# Minibinder variants against a Pseudomonas HEAT repeat protein

The binder covers a helical surface on its target, a HEAT repeat domain-containing protein from Pseudomonas. Methionine, phenylalanine and leucine side chains form a nonpolar patch there, bordered by polar and charged residues. The 94-residue minibinder meets this surface mainly through helices 1 and 4. All structures and binding outcomes here are computed predictions, and none comes from an experiment.

Target sequence: MNIQNKLSLTELESLLKSDNEQELIEALMYAVFNIDESRWIQAKCHELIYSDKSLNIKGLAITCLGHVARIHGAIDKNITIPLLIKLSKDQDLSGRASDALDDIEQFVKNKDIIR

Starting binder: DYERQSRMYYRRILRARRALKSIPNPTPEVRRVIELLGEHLEAIAGGDEARFRRAFRAIASIKMISSSEAVAKAAILFVLHVYAPFLRRKRAAQ

Predicted structure:
Amino acid sequence: MNIQNKLSLTELESLLKSDNEQELIEALMYAVFNIDESRWIQAKCHELIYSDKSLNIKGLAITCLGHVARIHGAIDKNITIPLLIKLSKDQDLSGRASDALDDIEQFVKNKDIIR
Amino acid sequence: DYERQSRMYYRRILRARRALKSIPNPTPEVRRVIELLGEHLEAIAGGDEARFRRAFRAIASIKMISSSEAVAKAAILFVLHVYAPFLRRKRAAQ
């Protein structure tokens, strides 16, 4: 993948479905660094986590959700948080899920915590 | 707060570097990432944003041999990307 050129969302959607893991990883990195569409990024991460992709790819998608929380200060509480809680109990993904939940706790405001 | 968040990501950078250093017989690509993470730590200590960005781009340009190494590199770049604004704000406060 040539990161030097601007990629459209349509091109990124195709690359994020690639069977070539290196291509997919670079596409996800490009999206996180260049796309200011938080809801779109979360949707792609959810798709990857529910897919048949490797644990490496699923783990990266989980890390990306933590990044979204850090950058945008917002996360989908109805879908992303319950998913991460479930994954924090997963034998293979718990470490990355726990890191992502820490990011959410630090950077996403909770109305019930307001002083 | 801002300082607590900055320390959290600084510790993640240290943890990532330590994990890579624990790999026996690392590939040249892994060795280079370890070295460049050292450059990031020195850039942070000196408030040197240009040095930080050069090291970031250098890591990004490394083509890792395995998918697991490529995922590790991507995760590291995400942490460094988030850290960069803290470095800029630290410089402004000086």

Each variant is made from the running best, initially the starting binder, and compared with it. Mutations are always in the binder.

## The nonpolar patch and its rim

The first variant changes Phe56 to Leu in helix 3, where the ring rests against target Phe33. The predicted affinity declines from the running best. No reliable bound structure emerges, so the idea that leucine replaces the aromatic contact poorly remains an inference.

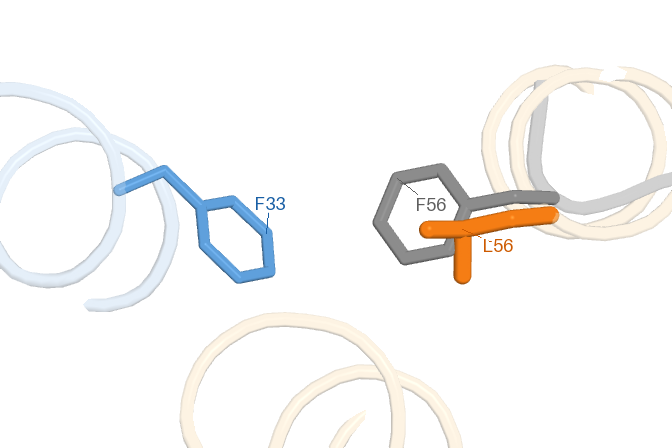
Phe56 to Leu, with the variant laid onto the earlier design's pose, showing the old side chain in gray, the new one in orange and target Phe33 in blue. Dashes in these pictures mark polar contacts in a single prediction; only those that persist from model to model count as bonds in the text.

Phe78 to Leu replaces a helix 4 ring that touches target Met29, Val32, Phe33, Leu60 and Cys64. Introducing it greatly raises the predicted affinity, and this variant becomes the running best. Leucine keeps target Met29 and Phe33 and exchanges the other partners for Thr63 and His67. A smaller aliphatic side chain probably fits between these target helices more comfortably than a rigid ring.

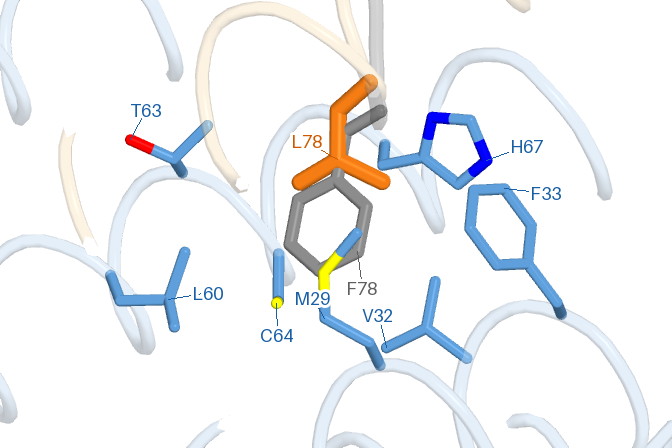
Phe78 to Leu among target Met29, Val32, Phe33, Leu60, Thr63, Cys64 and His67.

Ala75 to Gln lengthens a helix 4 residue that only grazes target Leu60 and Arg96. It is likely a large improvement, and is carried forward. Glutamine lies against target Leu60, Thr63 and Arg96, and hydrogen bonds to Thr63, Arg96 and the Gly59 backbone. Filling this partly polar space may explain the gain in this particular sequence background.

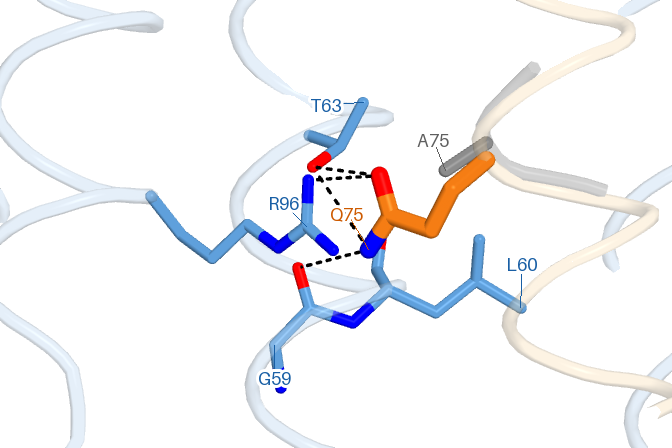
Ala75 to Gln beside target Gly59, Leu60, Thr63 and Arg96.

Leu78 to Ala trims the side chain that meets target Met29, Phe33, Thr63 and His67. Against the running best, modelled binding is much weaker. Alanine reaches only His67, and binder Arg4 loses target Gln106. A methyl group is probably too small to cover the nonpolar patch.

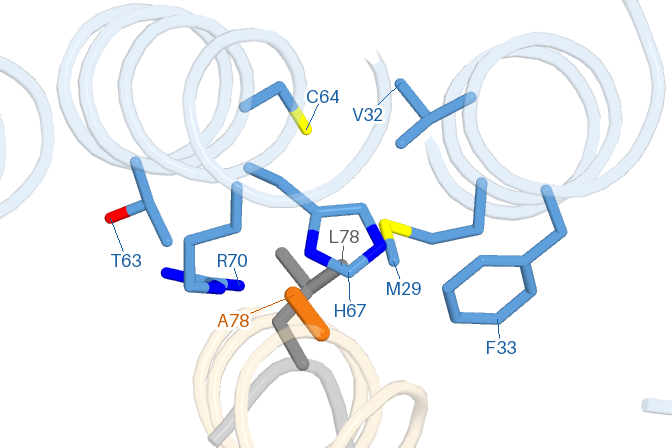
Leu78 to Ala with nearby target residues, including Met29, Phe33, Thr63 and His67.

## The acidic patch and the helix 4 face

Arg12 to His is paired with Leu78 to His. Arg12, in helix 1, forms a salt bridge with target Asp103 and lies along Asp99, hydrogen bonding to its backbone, while Leu78 covers the nonpolar patch. Predicted affinity shows a steep decline from the running best, and the binder cannot be placed with confidence. Histidine is shorter than arginine, mostly uncharged, and more polar than leucine, so either mutation could be responsible.

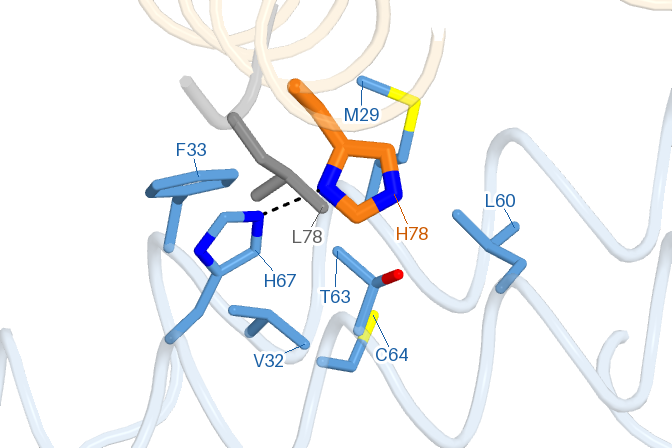
Leu78 to His with nearby target residues, including Met29, Phe33 and His67.

The next variant combines Arg15 to Trp in helix 1 with Ser67 to Arg in helix 4. Arg15 forms a salt bridge with target Asp99, and Ser67 touches and hydrogen bonds to target Glu21. Introducing the pair sharply lowers the expected affinity. There is no dependable pose to inspect. The lost salt bridge and the added bulk at either site are plausible causes that this variant cannot separate.

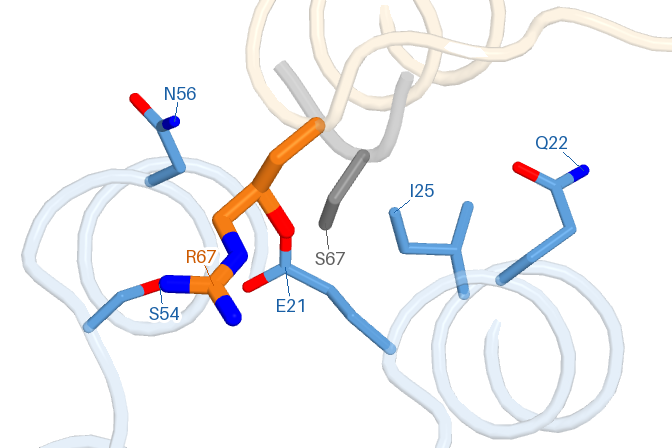
Ser67 to Arg near target Glu21, Gln22, Ile25, Ser54 and Asn56.

Arg12 to Val removes the charged group that engages target Asp99 and Asp103. This is likely a setback. Valine makes no lasting target contact, and binder Arg4, Gln5 and Met8 lose contacts with target Gln106. Binder Phe56 and Leu77 gain target Phe33, and binder Ala70 gains target Ile25, but this apparently fails to offset the loosening of helix 1.

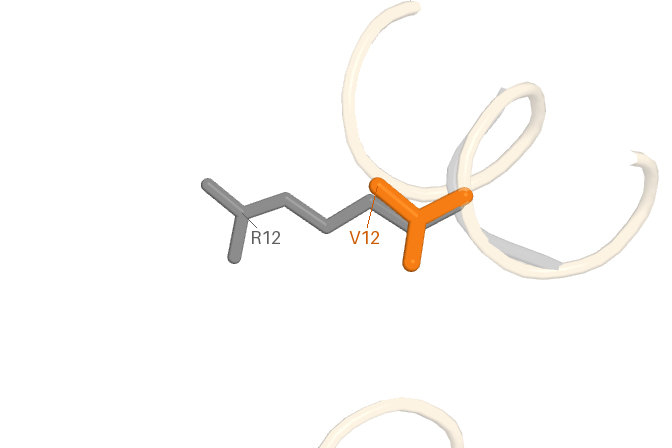
Arg12 to Val, with the old binder laid onto the new pose and no target residue close enough to draw.

Ala70 to Leu enlarges a helix 4 residue that sits against target Gln22. Compared with the running best, predicted binding is about equivalent, so alanine stays. Leucine adds target Ile25, and binder Gln5 gains target Gln106. However, binder Arg4 loses Gln106 and the binder Met64 backbone loses its hydrogen bond to target Gln22, so the changes may cancel.

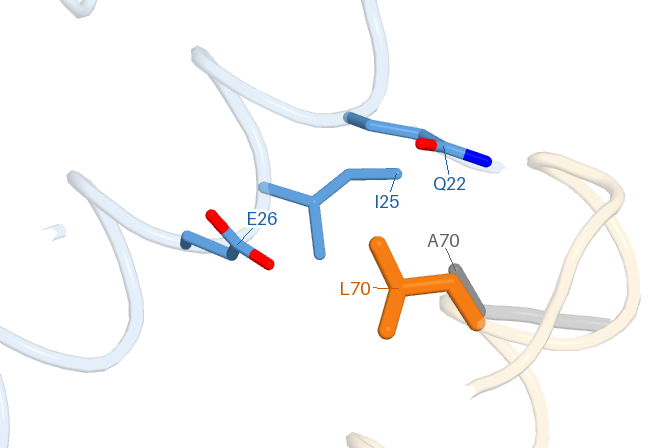
Ala70 to Leu beside target Gln22, Ile25 and Glu26.

Arg12 to Lys changes the kind of positive group facing target Asp99 and Asp103. The computed affinity falls below that of the running best. Lysine only brushes Asp99 and makes no bridge to Asp103. Other losses include binder Arg15's bridge to target Asp99, although binder Phe56 and His81 gain contacts. Charge alone seems insufficient, perhaps because arginine's broad guanidinium group can span a backbone carbonyl and a carboxylate.

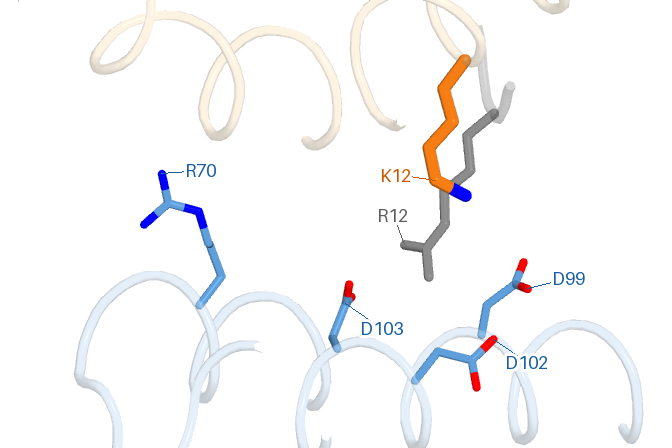
Arg12 to Lys near target Arg70, Asp99, Asp102 and Asp103.

Arg15 to Gly comes with Leu78 to Phe, removing a salt bridge to target Asp99 and restoring the starting ring beside target Met29 and Phe33. The combination is likely a major setback, and it yields no trustworthy bound arrangement. The earlier comparison at position 78 suggests that phenylalanine contributes. Glycine may also destabilize helix 1, but its share is unknown.

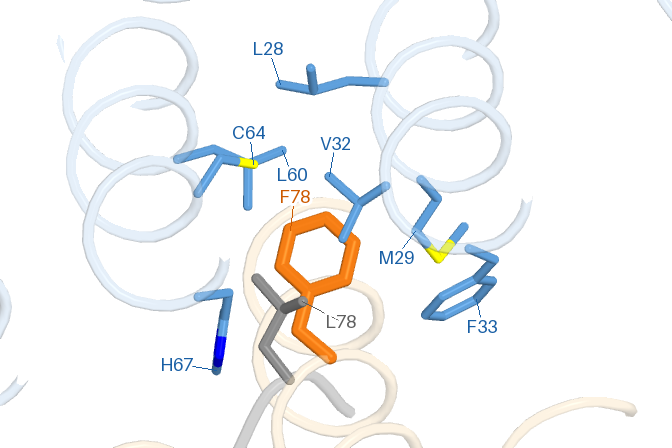
Leu78 to Phe with nearby target residues, including Met29, Val32, Phe33, Leu60 and Cys64.

## Around target Arg70, Arg96 and Asp103

Tyr9 to Leu in helix 1 accompanies Val82 to Gly in helix 4. Tyr9 hydrogen bonds to target Asp103 and touches Phe107, while Val82 rests against target Arg70. Introducing both raises the predicted affinity, and both are carried forward. Leu9 now meets Arg70, which Gly82 hardly reaches. Binder Met8 gains target Asp102 and Asp103, and binder Gln5 gains target Gln106. The smaller side chains may let helix 1 settle closer, though neither mutation can be credited alone.

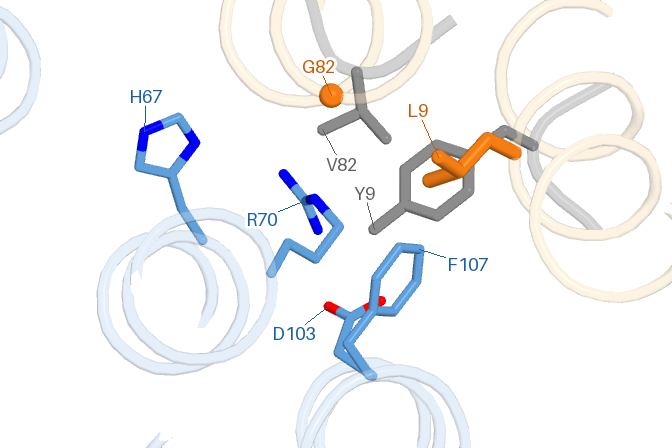
Tyr9 to Leu and Val82 to Gly with target His67, Arg70, Asp103 and Phe107.

Gln75 to Ala takes away the side chain that touches target Leu60 and hydrogen bonds to Gly59, Thr63 and Arg96. Against the running best, modelled binding is roughly equal, and glutamine stays. Alanine makes only glancing contacts, while binder Val71 picks up target Leu60. Glutamine's earlier advantage thus seems to depend on the rest of the binder, and the contacts do not fully explain why.

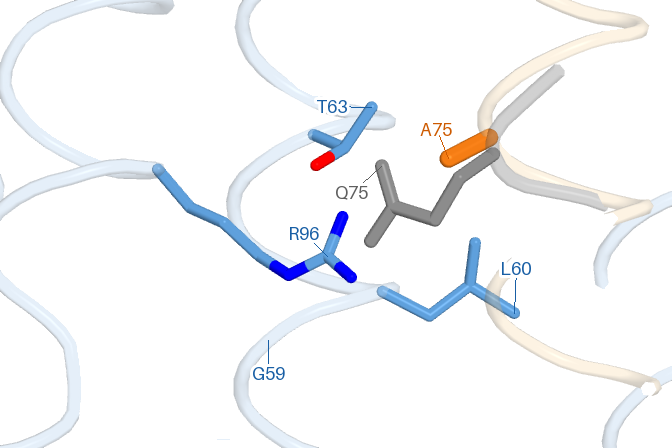
Gln75 to Ala beside target Gly59, Leu60, Thr63 and Arg96.

Gln5 to Ile and Arg12 to Lys both alter helix 1. Gln5 touches target Gln106 and Phe107 and hydrogen bonds to the Gln106 backbone, while Arg12 engages target Asp99 and Asp103 near the like charge of target Arg70. The prediction is a decline in affinity from the running best. Ile5 keeps only Phe107, and Lys12 only the Asp103 salt bridge. Binder Met8 loses target Asp102, Asp103 and Phe107, although helix 4 gains contacts with target His67 and Arg70. This agrees with the earlier lysine variant, but isoleucine may contribute too.

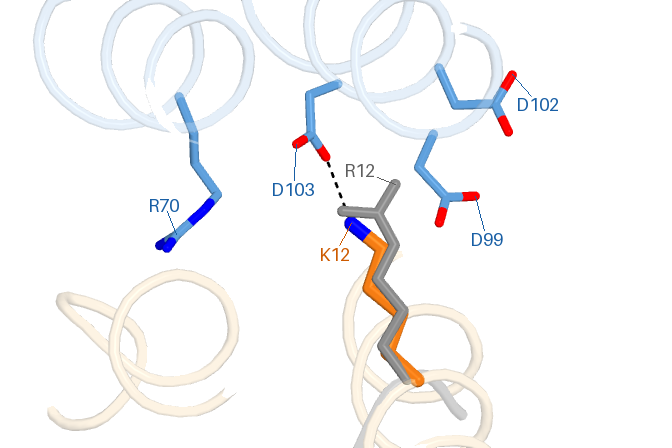
Arg12 to Lys with target Arg70, Asp99, Asp102 and Asp103.

## The middle of helix 4

Leu78 to Pro alters the residue that touches target Met29, Phe33, Thr63 and His67 and now also makes a backbone hydrogen bond to target Arg70. Introducing proline greatly lowers the expected affinity. Most contacts survive, with Thr63 lost and a backbone hydrogen bond to His67 added, so they explain little. Proline lacks an amide hydrogen and probably strains the helix.

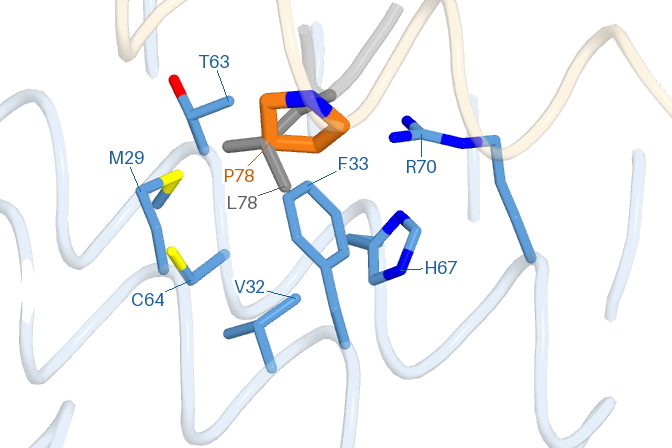
Leu78 to Pro with nearby target residues, including Met29, Phe33, Thr63, His67 and Arg70.

Gln75 to Ile puts a nonpolar side chain where glutamine hydrogen bonds to target Gly59, Thr63 and Arg96. It is likely a wash and is not kept. Isoleucine still lies against Thr63 and Arg96, and binder Val71 gains target Leu60, while some contacts with target Gln22 and Phe33 disappear. The hydrogen bonds at position 75 again appear dispensable in this background.

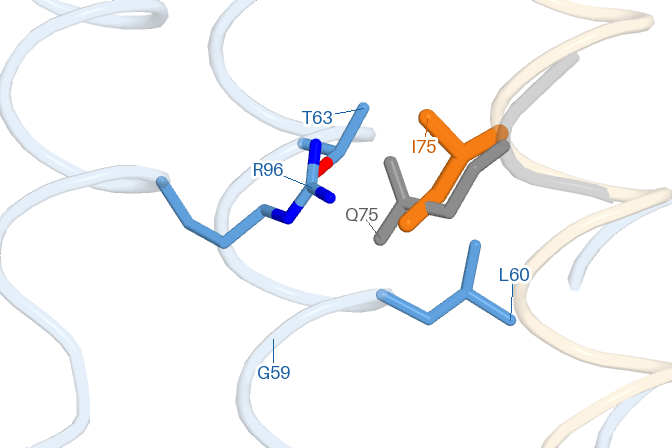
Gln75 to Ile beside target Gly59, Leu60, Thr63 and Arg96.

Leu78 to Val shortens the side chain facing target Met29, Phe33, Thr63 and His67. Relative to the running best, predicted binding is about the same, so leucine remains. Valine keeps all these partners, with some rearrangement elsewhere, such as binder Leu77 losing target Met29. It seems large enough to cover the patch that alanine leaves open.

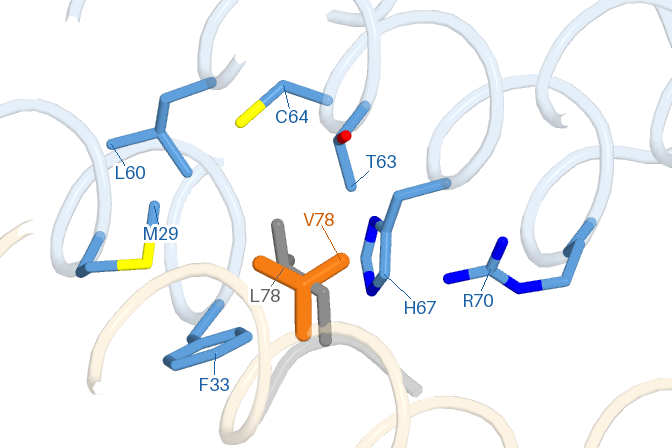
Leu78 to Val with nearby target residues, including Met29, Phe33, Thr63 and His67.

Leu78 to Ile moves the side chain's branch point against those same target residues. Computed affinity shows no real departure from the running best, and leucine is retained. Isoleucine reproduces its contacts, including the backbone hydrogen bond to target Arg70. Moderate size and aliphatic character seem to matter more than branching.

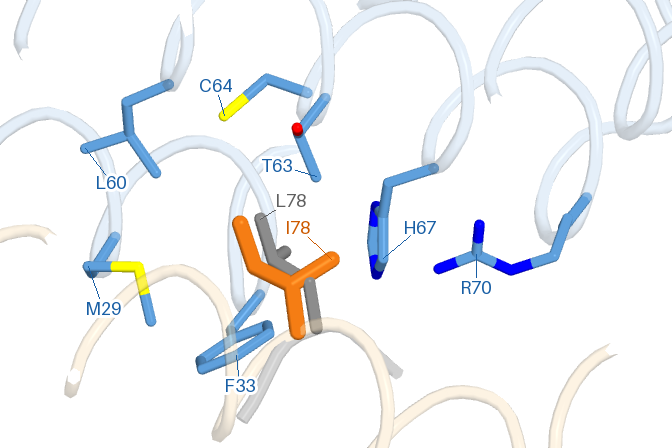
Leu78 to Ile with nearby target residues, including Met29, Phe33, Thr63, His67 and Arg70.

## The edges at target Gln22 and Arg70

Ile65 to Pro sits in the loop before helix 4, where the isoleucine backbone hydrogen bonds to target Gln22. Introducing it leaves predicted affinity about unchanged, and isoleucine stays. Proline only skims Gln22, which suggests that this peripheral hydrogen bond contributes little.

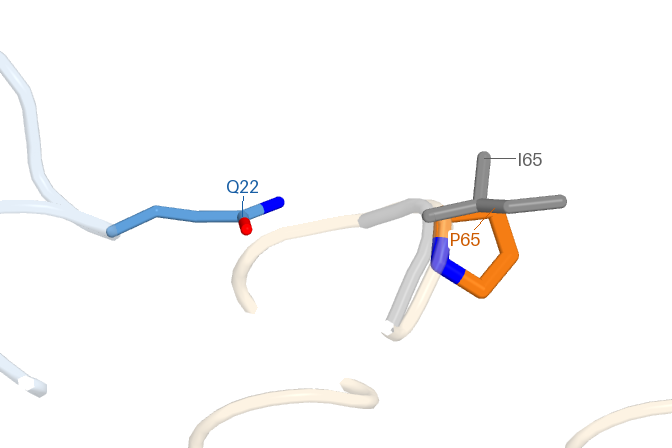
Ile65 to Pro beside target Gln22.

Gly82 to Glu adds an acidic side chain where helix 4 scarcely meets target Arg70. It is likely a setback, so glycine remains. Glutamate forms a salt bridge with Arg70, hydrogen bonds to target His67 and touches target Ile71. However, binder Leu9, Phe56 and Ala70 lose target Arg70, Phe33 and Gln22, respectively. Those losses and the cost of partly burying a charge may outweigh the new interactions.

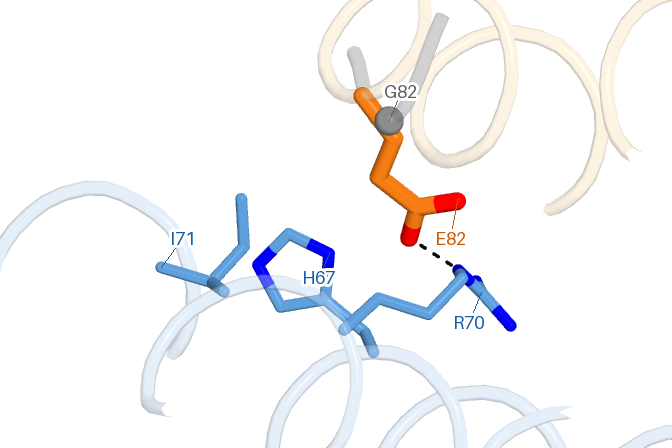
Gly82 to Glu beside target His67, Arg70 and Ile71.

## The whole interface

The best design overall carries Tyr9 to Leu, Ala75 to Gln, Phe78 to Leu and Val82 to Gly. It is predicted to bind far better than the starting binder, and its interface is modelled with confidence.

Final binder: DYERQSRMLYRRILRARRALKSIPNPTPEVRRVIELLGEHLEAIAGGDEARFRRAFRAIASIKMISSSEAVAKAQILLVLHGYAPFLRRKRAAQ

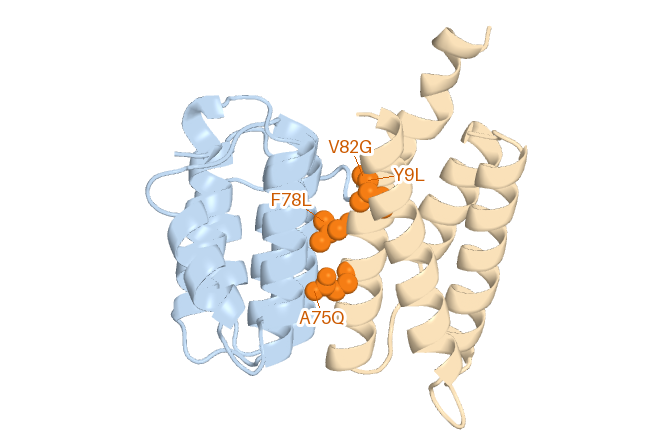
The final complex, with the target in pale blue, the binder in pale orange and side chains that differ from the start as orange spheres.

The predictions favor a medium-sized aliphatic residue at binder position 78, facing target Met29, Phe33, Thr63 and His67. Leucine, isoleucine and valine serve about equally, whereas alanine, phenylalanine and proline fare much worse. They also favor arginine over lysine or valine at binder position 12, facing target Asp99 and Asp103. Phenylalanine is preferred to leucine at binder position 56. Binder Arg15 seems worth keeping for its salt bridge, though it is only ever changed alongside another residue.

Near target Arg70, the predictions favor binder Leu9 and Gly82 as a pair, and disfavor glutamate at 82 despite its complementary charge. Binder Gln75 helps greatly before that pair is present, but alanine and isoleucine do about as well afterwards. Binder positions 65 and 70 tolerate the mutations tried. Overall, the predictions favor designs that keep helix 1 on the acidic patch and an unbroken helix 4 on the nonpolar one, and that avoid adding a local contact at the expense of either.